Client: The target is Connector enhancer of kinase suppressor of ras 3-like, from Camelidae.

Target sequence: MAQSFRLFQGDPTVTSSPTEVRAWIEELDYSFLVYGEKFERAEINGEKLHDITRQKLNELGIIRTDHQDIILKAVANIYKKNKVEQQAMQREDQCVRISK

Starting antibody Fv, each chain numbered sequentially: VH: QVQLPESGPRLVKPSETLSLTCSVSGESISNSNNYWTWIRQHPGKGLEWIGNINHSGTTNYSPSLKTRLTISIDTSKNQFYLRLNSATAADTAVYYCARNLYYRSRNTTLPLGIDVWGQGTTVTVSS VL: DIVMTQSPLSLPVTPGEPASISCRSSQSLLKFDVLNMLDWYLQKPGQSPQLLIYLGEVRGSGVPDRFSGSGSGTYFTLKISRVEAEDVGVYYCMQLLQTPYTFGQGTKVEIK

Folding the sequences together gives this model.
Amino acid sequence: MAQSFRLFQGDPTVTSSPTEVRAWIEELDYSFLVYGEKFERAEINGEKLHDITRQKLNELGIIRTDHQDIILKAVANIYKKNKVEQQAMQREDQCVRISK
Amino acid sequence: QVQLPESGPRLVKPSETLSLTCSVSGESISNSNNYWTWIRQHPGKGLEWIGNINHSGTTNYSPSLKTRLTISIDTSKNQFYLRLNSATAADTAVYYCARNLYYRSRNTTLPLGIDVWGQGTTVTVSS
Amino acid sequence: DIVMTQSPLSLPVTPGEPASISCRSSQSLLKFDVLNMLDWYLQKPGQSPQLLIYLGEVRGSGVPDRFSGSGSGTYFTLKISRVEAEDVGVYYCMQLLQTPYTFGQGTKVEIK
């Protein structure tokens, strides 16, 4: 499609495409509509997004520190949710082994 | 892919009503992220925005045409329409229908560009 | 109505060289103090217009990297870093800040 408005989707995962990452960035805030193309052209997929740094954001041309803070916090929230889910799964595995 | 063919009479007599149909294919006209748009181009001239309509029937009209202009939508036929009363020679133009994408969030809507255009249809207003 | 004024109105170009088109609005096109509500379109000979740039600087889908948009407020520039033969046509800027949305008068780009 010439211009594809993204369908709703959850947080990016490590397998998210650059297009899916672009959609997520643009949904964070309307002022980020000008940043989506920068992420997609740099081929920032879910794996690269999870490791994104302030330095990388500067290299992409996202130089406003308040915008960088919003993006970095949003990425950190994704990672935080994944860690909680991992810990819950590990506890369930331990309970199964103990009961045997 | 989305396509927007225009159709309607190519010759309109002065004082009569200019009526055009845009048939939307490849997408539902009820998509809330779009405004369905009419734009015209006079012979040898630039582009003029006429007006638009969204899925719920909300319209915006060019003030210079507003008193003669009706834009309407029929979601069951996946079509939207242009009606311009009391045509004059000044209404002779190529007429385009087009899709204007919009960003939507809970508290903000913004136009994102007119990314799909019909092929255009020439309407001549002449006796 | 917001008046959009393009310069130049005619732009002869040599393939491989850069080209630049400017667009000035009669009032600021900033929305929410951050978004420039300005598009660029190309109408190739015998064709419908096609979107090049929206929000002043974002390329439309499939638009080559040689096209870039810049500027803010009342003054905007479209640049073609290396003109190709298929870039000939009429370029229009358009404001989408408020209805009626209005176009510039067009810039005709042609091979000299």
């Amino acid at each position: 499609m010439a211009q594809s408005f993204r369908l709703f989707q959850g947080d990016p995962t490590v397998t998210s495409s650059p297009t899916e990452v672009r959609a997520w960035i643009e949904e964070l805030d309307y002022s980020f509509l000008v940043y989506g193309e920068k992420f997609e052209r740099a081929e920032i997929n879910g794996e690269k997004l999870h490791d994104i740094t302030r330095q990388k954001l500067n290299e992409l041309g996202i130089i406003r520190t308040d915008h960088q803070d919003i993006i970095l916090k949003a990425v950190a929230n994704i990672y935080k949710k994944n860690k909680v889910e991992q810990q819950a799964m590990q506890r369930e595995d331990q309970c199964v082994r103990i009961s045997k | 892919q989305v396509q927007l063919p225009e159709s309607g009479p190519r010759l309109v007599k002065p004082s009569e009503t200019l009526s055009l149909t845009c048939s939307v294919s490849g997408e539902s006209i009820s998509n809330s992220n779009n405004y369905w748009t009419w734009i015209r181009q006079h012979p040898g001239k630039g582009l003029e925005w006429i007006g638009n309509i969204n899925h719920s029937g909300t319209t915006n009209y060019s003030p210079s045409l507003k008193t003669r202009l009706t834009i309407s939508i029929d979601t069951s036929k996946n079509q939207f329409y242009l009606r311009l009363n009391s045509a004059t020679a000044a209404d002779t133009a190529v007429y385009y229908c087009a899709r204007n994408l919009y960003y939507r969030s809970r508290n903000t809507t913004l136009p994102l560009g007119i990314d799909v255009w019909g092929q255009g249809t020439t309407v001549t207003v002449s006796s | 109505d917001i008046v959009m004024t393009q310069s130049p109105l005619s732009l002869p170009v040599t393939p491989g060289e850069p080209a630049s088109i400017s667009c000035r609005s009669s009032q600021s096109l900033l929305k929410f103090d951050v978004l420039n509500m300005l598009d660029w379109y190309l109408q190739k000979p015998g064709q419908s217009p096609q979107l090049l740039i929206y929000l002043g600087e974002v390329r439309g889908s499939g638009v080559p990297d040689r096209f870039s948009g810049s500027g803010s407020g009342t003054y905007f520039t479209l640049k073609i870093s290396r003109v190709e033969a298929e870039d000939v046509g009429v370029y229009y800027c358009m404001q989408l800040l408020q209805t009626p949305y209005t176009f510039g008068q067009g810039t005709k780009v042609e091979i000299k």

Consultant: Nothing here is measured: the structures are computed, and each effect reflects how a prediction model rates the interface.

Client: What does the first round, heavy R99->T with light Y54->D, do?

Consultant: The predicted effect is negative, so the parent sequence stays. Heavy R99 in CDR-H3 has no lasting target contact, while light Y54 in the framework hydrogen-bonds to target R22. The variant cannot be placed reliably, so losing that bond is only a possible cause.

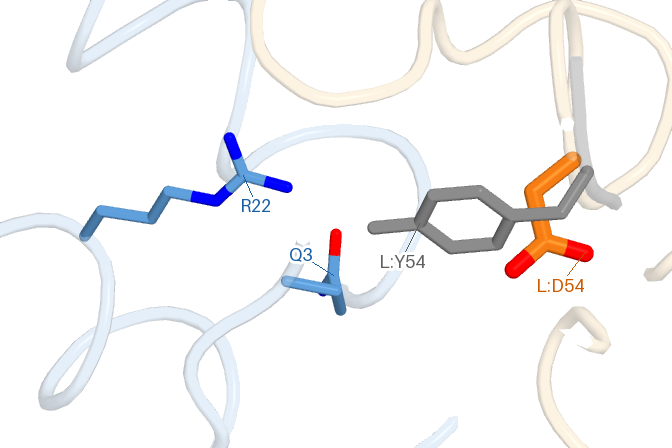
Light Y54->D overlaid on the parent pose near target Q3 and R22, with the old side chain gray, the new orange and the target's residues blue. Here and below, any dashes link polar atoms that lie close in one sampled model; the description keeps to bonds found in a majority of the models.

Client: And heavy L112->Y with light E57->D?

Consultant: This pair is dropped for a negative predicted effect. Heavy L112 in CDR-H3 grazes target L33, and light E57 in CDR-L2 rests against target V34. Where their replacements sit is uncertain.

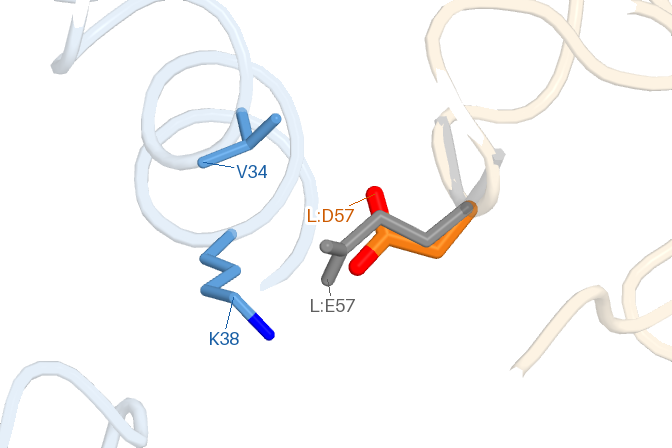
Light E57->D overlaid on the parent pose, with target V34 and K38.

Client: How about heavy Y103->R with light S61->F?

Consultant: The predicted effect is neutral, and the parent sequence stands. In CDR-H3, arginine keeps the tyrosine's hydrogen bond to the target E26 backbone but trades packing against target Y30 and L33 for a salt bridge to E27, perhaps an even exchange. Light 61 in CDR-L2 stays unengaged.

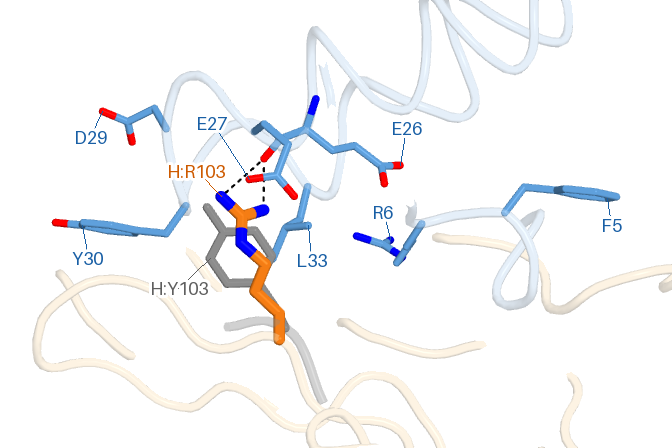
Heavy Y103->R among target E26, E27, Y30 and L33.

Client: What comes of heavy T108->P with light L35->F?

Consultant: A negative predicted effect, so neither is kept. Heavy T108 in CDR-H3 and light L35 in CDR-L1 both lie against target Y30. Proline might distort its loop, or phenylalanine crowd the ring, but the variant's placement is too doubtful to tell.

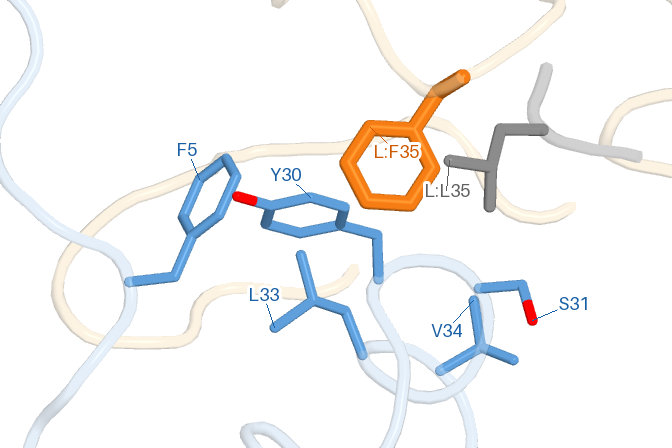
Light L35->F near target Y30, S31, L33 and V34.

Client: And light E57->D with light S61->Y?

Consultant: The prediction is negative, and both are discarded. Light E57 contacts target V34 while light S61 has no regular partner; the new contacts are unresolved. Two setbacks now share aspartate at light 57, suggesting it is too short there.

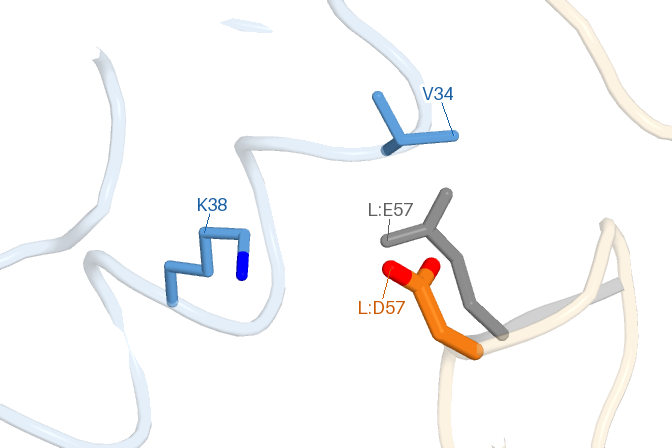
Light E57->D beside target V34 and K38.

Client: What about light Y54->G with light V58->S?

Consultant: The parent sequence stays, as the predicted effect is negative. Glycine cannot supply the tyrosine side chain that meets target R22, and serine offers less nonpolar surface where light V58, in CDR-L2, meets target V34 and E37. Either could matter, though no dependable pose confirms it.

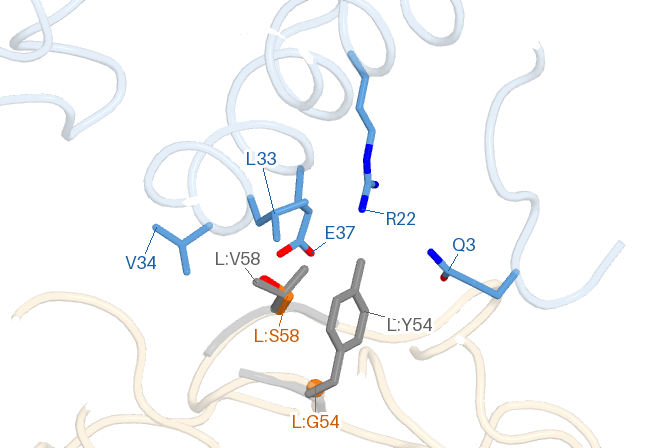
Light Y54->G and V58->S overlaid on the parent pose, with target R22, V34 and E37.

Client: How does heavy T108->V with light R59->H fare?

Consultant: The predicted effect is positive, and both substitutions enter the parent sequence. Valine keeps threonine's contact with target Y30. In CDR-L2, arginine forms a salt bridge with target E37 but sits near the similarly charged target R41. Histidine retains the backbone hydrogen bond to E37, replaces the bridge with another hydrogen bond and leans against R41. Relief of repulsion plausibly helps, though valine may contribute too.

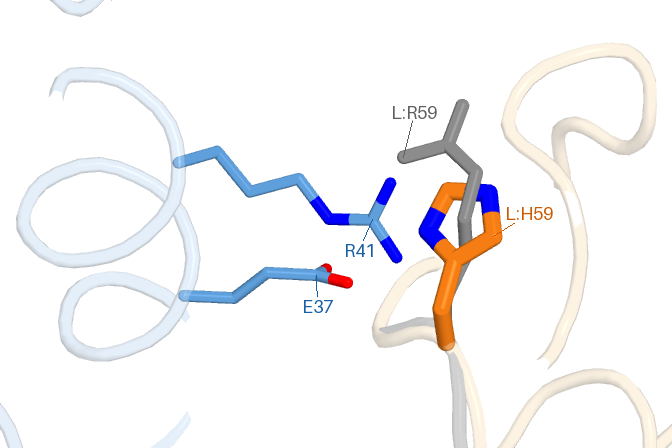
Light R59->H with target E37 and R41.

Client: And light L35->F with light H59->N?

Consultant: Its predicted effect is strongly negative, so neither carries forward. This alters both a contact with target Y30 and the histidine's hold on target E37 and R41. No trustworthy pose shows what replaces them.

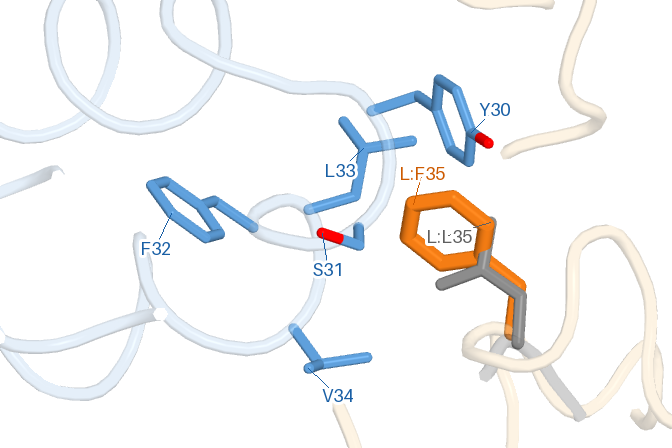
Light L35->F overlaid on the parent pose, near target Y30, S31 and V34.

Client: What does heavy L101->P with light F32->D do?

Consultant: It has a strongly positive predicted effect and becomes the parent sequence. In CDR-L1, aspartate preserves phenylalanine's contact with target Y30 and adds a hydrogen bond to it. Proline in CDR-H3 gives up leucine's contact with target S4, while heavy L110 and light V34 now reach Y30. Better enclosure of that tyrosine may explain the gain, but neither substitution is isolated.

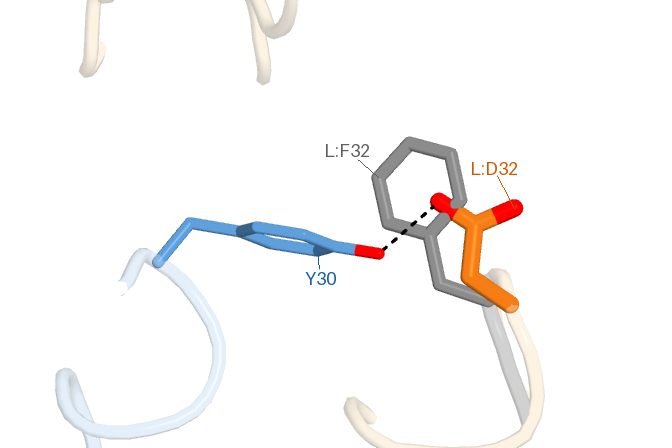
Light F32->D beside target Y30.

Client: And heavy Y103->R with light L35->S?

Consultant: That pair is set aside with a strongly negative prediction. Arginine bonds to target E26 and E27 and still touches L33, but leaves Y30. Serine only brushes target S31, whereas leucine contacts both S31 and Y30. The pose shifts: heavy S105 reaches Y30, but light V34 loses it, and light Y54 loses target R22. Thinner packing around Y30 is a likely cost.

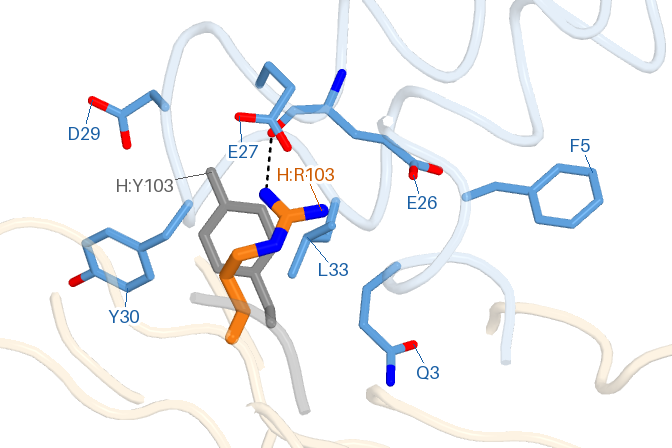
Heavy Y103->R with target E26, E27, Y30 and L33.

Client: How about heavy Y103->W with light K31->F?

Consultant: Here the predicted effect is positive, and both join the parent sequence. Tryptophan keeps the contacts with target Y30 and L33, adds D29 and restores the E26 backbone hydrogen bond. In CDR-L1, phenylalanine meets target Y30 where lysine has no stable contact. The pose moves and light L35 loses target S31, but added aromatic surface from either substitution may outweigh that.

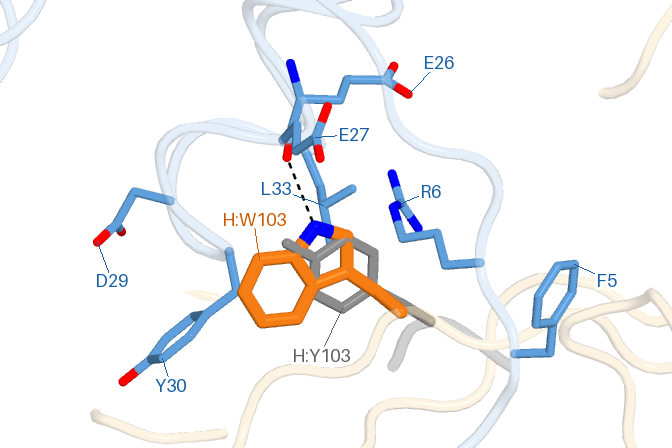
Heavy Y103->W among target E26, D29, Y30 and L33.

Client: What about heavy I114->M with light E57->Q?

Consultant: The prediction is essentially unchanged, so neither is adopted. Despite a shifted pose, heavy 114 in CDR-H3 remains unengaged, and glutamine meets target V34 as glutamate does.

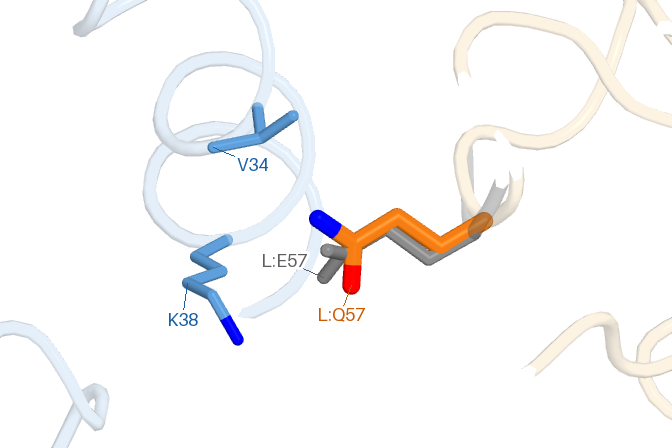
Light E57->Q with target V34 and K38.

Client: And heavy N33->G with light E57->Q?

Consultant: A neutral predicted effect leaves the parent sequence in place. The pose shifts, and glycine in CDR-H1 loses a faint contact with target R6. Glutamine again holds target V34, suggesting that length matters more than charge at light 57.

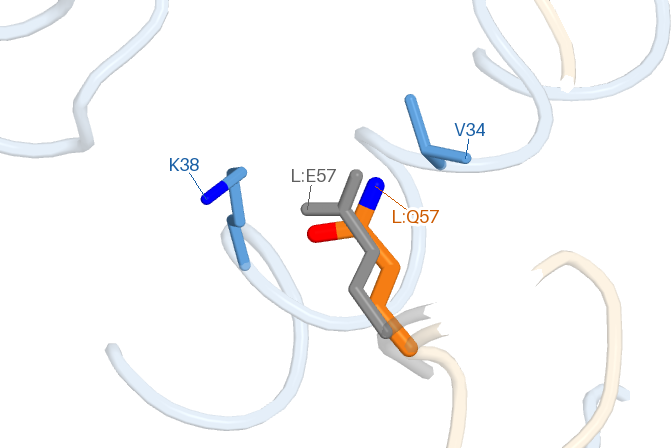
Light E57->Q beside target V34 and K38.

Client: What happens with heavy V108->A and heavy L112->D?

Consultant: The predicted effect is strongly negative, and both are dropped. Alanine loses valine's contact with target Y30. The antibody adopts a different pose, with aspartate forming a salt bridge to target K81 in place of leucine's slight touch on L33. That bridge apparently cannot make up for the rearrangement.

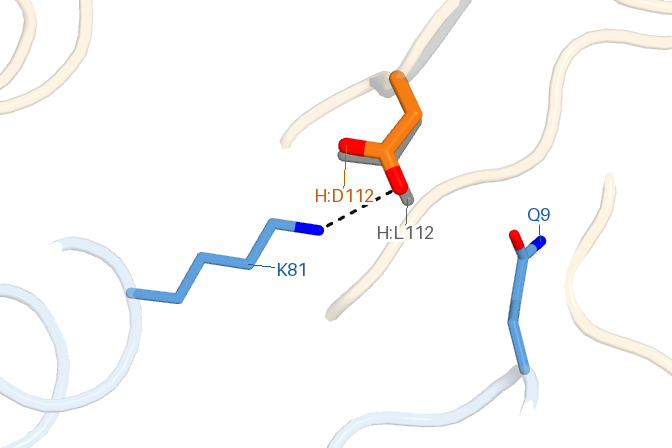
Heavy L112->D with target Q9 and K81, the old binder overlaid on the new pose.

Client: And heavy R104->L with light Y54->V?

Consultant: This round's predicted effect is negative, so the parent sequence holds. Heavy 104 in CDR-H3 has no persistent contact either way. Valine loses the hydrogen bond to target R22 and, as the pose shifts, light V34 leaves target Y30 and light H59 stops resting against target R41. Light Y54 may help anchor the pose.

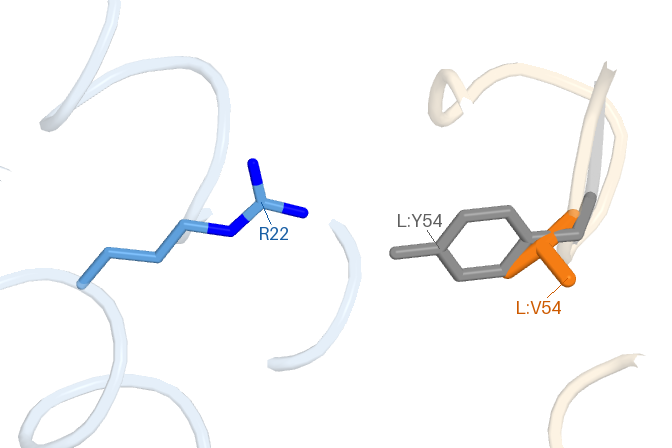
Light Y54->V beside target R22.

Client: How does heavy S32->R with light D32->N fare?

Consultant: The predicted effect is neutral; neither is kept. Heavy 32 in CDR-H1 stays unengaged. Asparagine retains the hydrogen bond to target Y30, though its packing there lapses, as does light H59's against target R41. The charge at light 32 therefore seems dispensable.

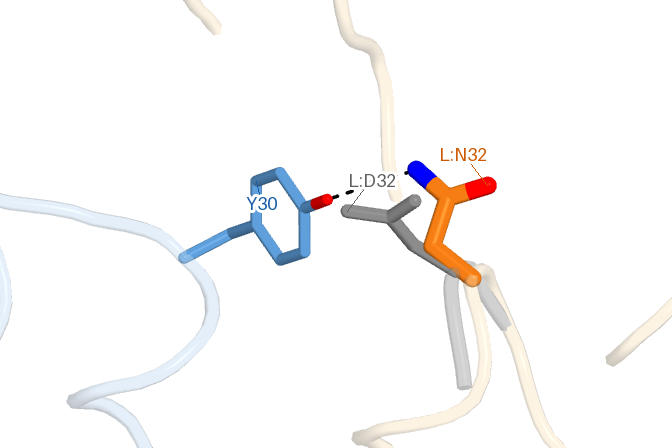
Light D32->N beside target Y30.

Client: Which design is best overall?

Consultant: The one carrying heavy L101->P, Y103->W and T108->V with light K31->F, F32->D and R59->H. Its predicted effect relative to the start is strongly positive, and its interface is modelled confidently.

Final sequence: VH: QVQLPESGPRLVKPSETLSLTCSVSGESISNSNNYWTWIRQHPGKGLEWIGNINHSGTTNYSPSLKTRLTISIDTSKNQFYLRLNSATAADTAVYYCARNPYWRSRNVTLPLGIDVWGQGTTVTVSS VL: DIVMTQSPLSLPVTPGEPASISCRSSQSLLFDDVLNMLDWYLQKPGQSPQLLIYLGEVHGSGVPDRFSGSGSGTYFTLKISRVEAEDVGVYYCMQLLQTPYTFGQGTKVEIK

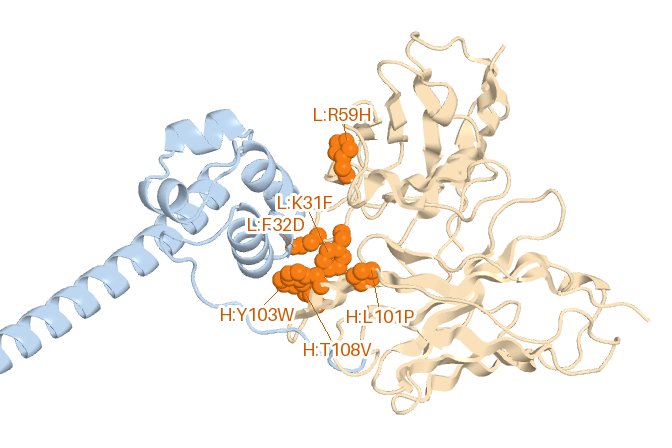
The final complex, with the target pale blue, the binder pale orange and side chains differing from the start as orange spheres.

Client: What does this target want from a binder?

Consultant: The predictions favor surrounding target Y30 with aromatics at heavy 103 and light 31, aliphatic side chains at heavy 108 and 110 and light 34 and 35, and a hydrogen-bond partner at light 32. Along target L33, V34 and E37, they favor keeping light L55 and V58, with glutamate or glutamine at light 57. The preferred polar contacts are light Y54 to target R22, light H59 to target E37 and R41, and light D65 to R41.

Because the substitutions come in pairs, individual preferences remain inferences. Still, the predictions argue against replacing light Y54, shortening light 57 to aspartate, putting phenylalanine or serine at light 35, or counting on a new salt bridge to improve on the packing around target Y30.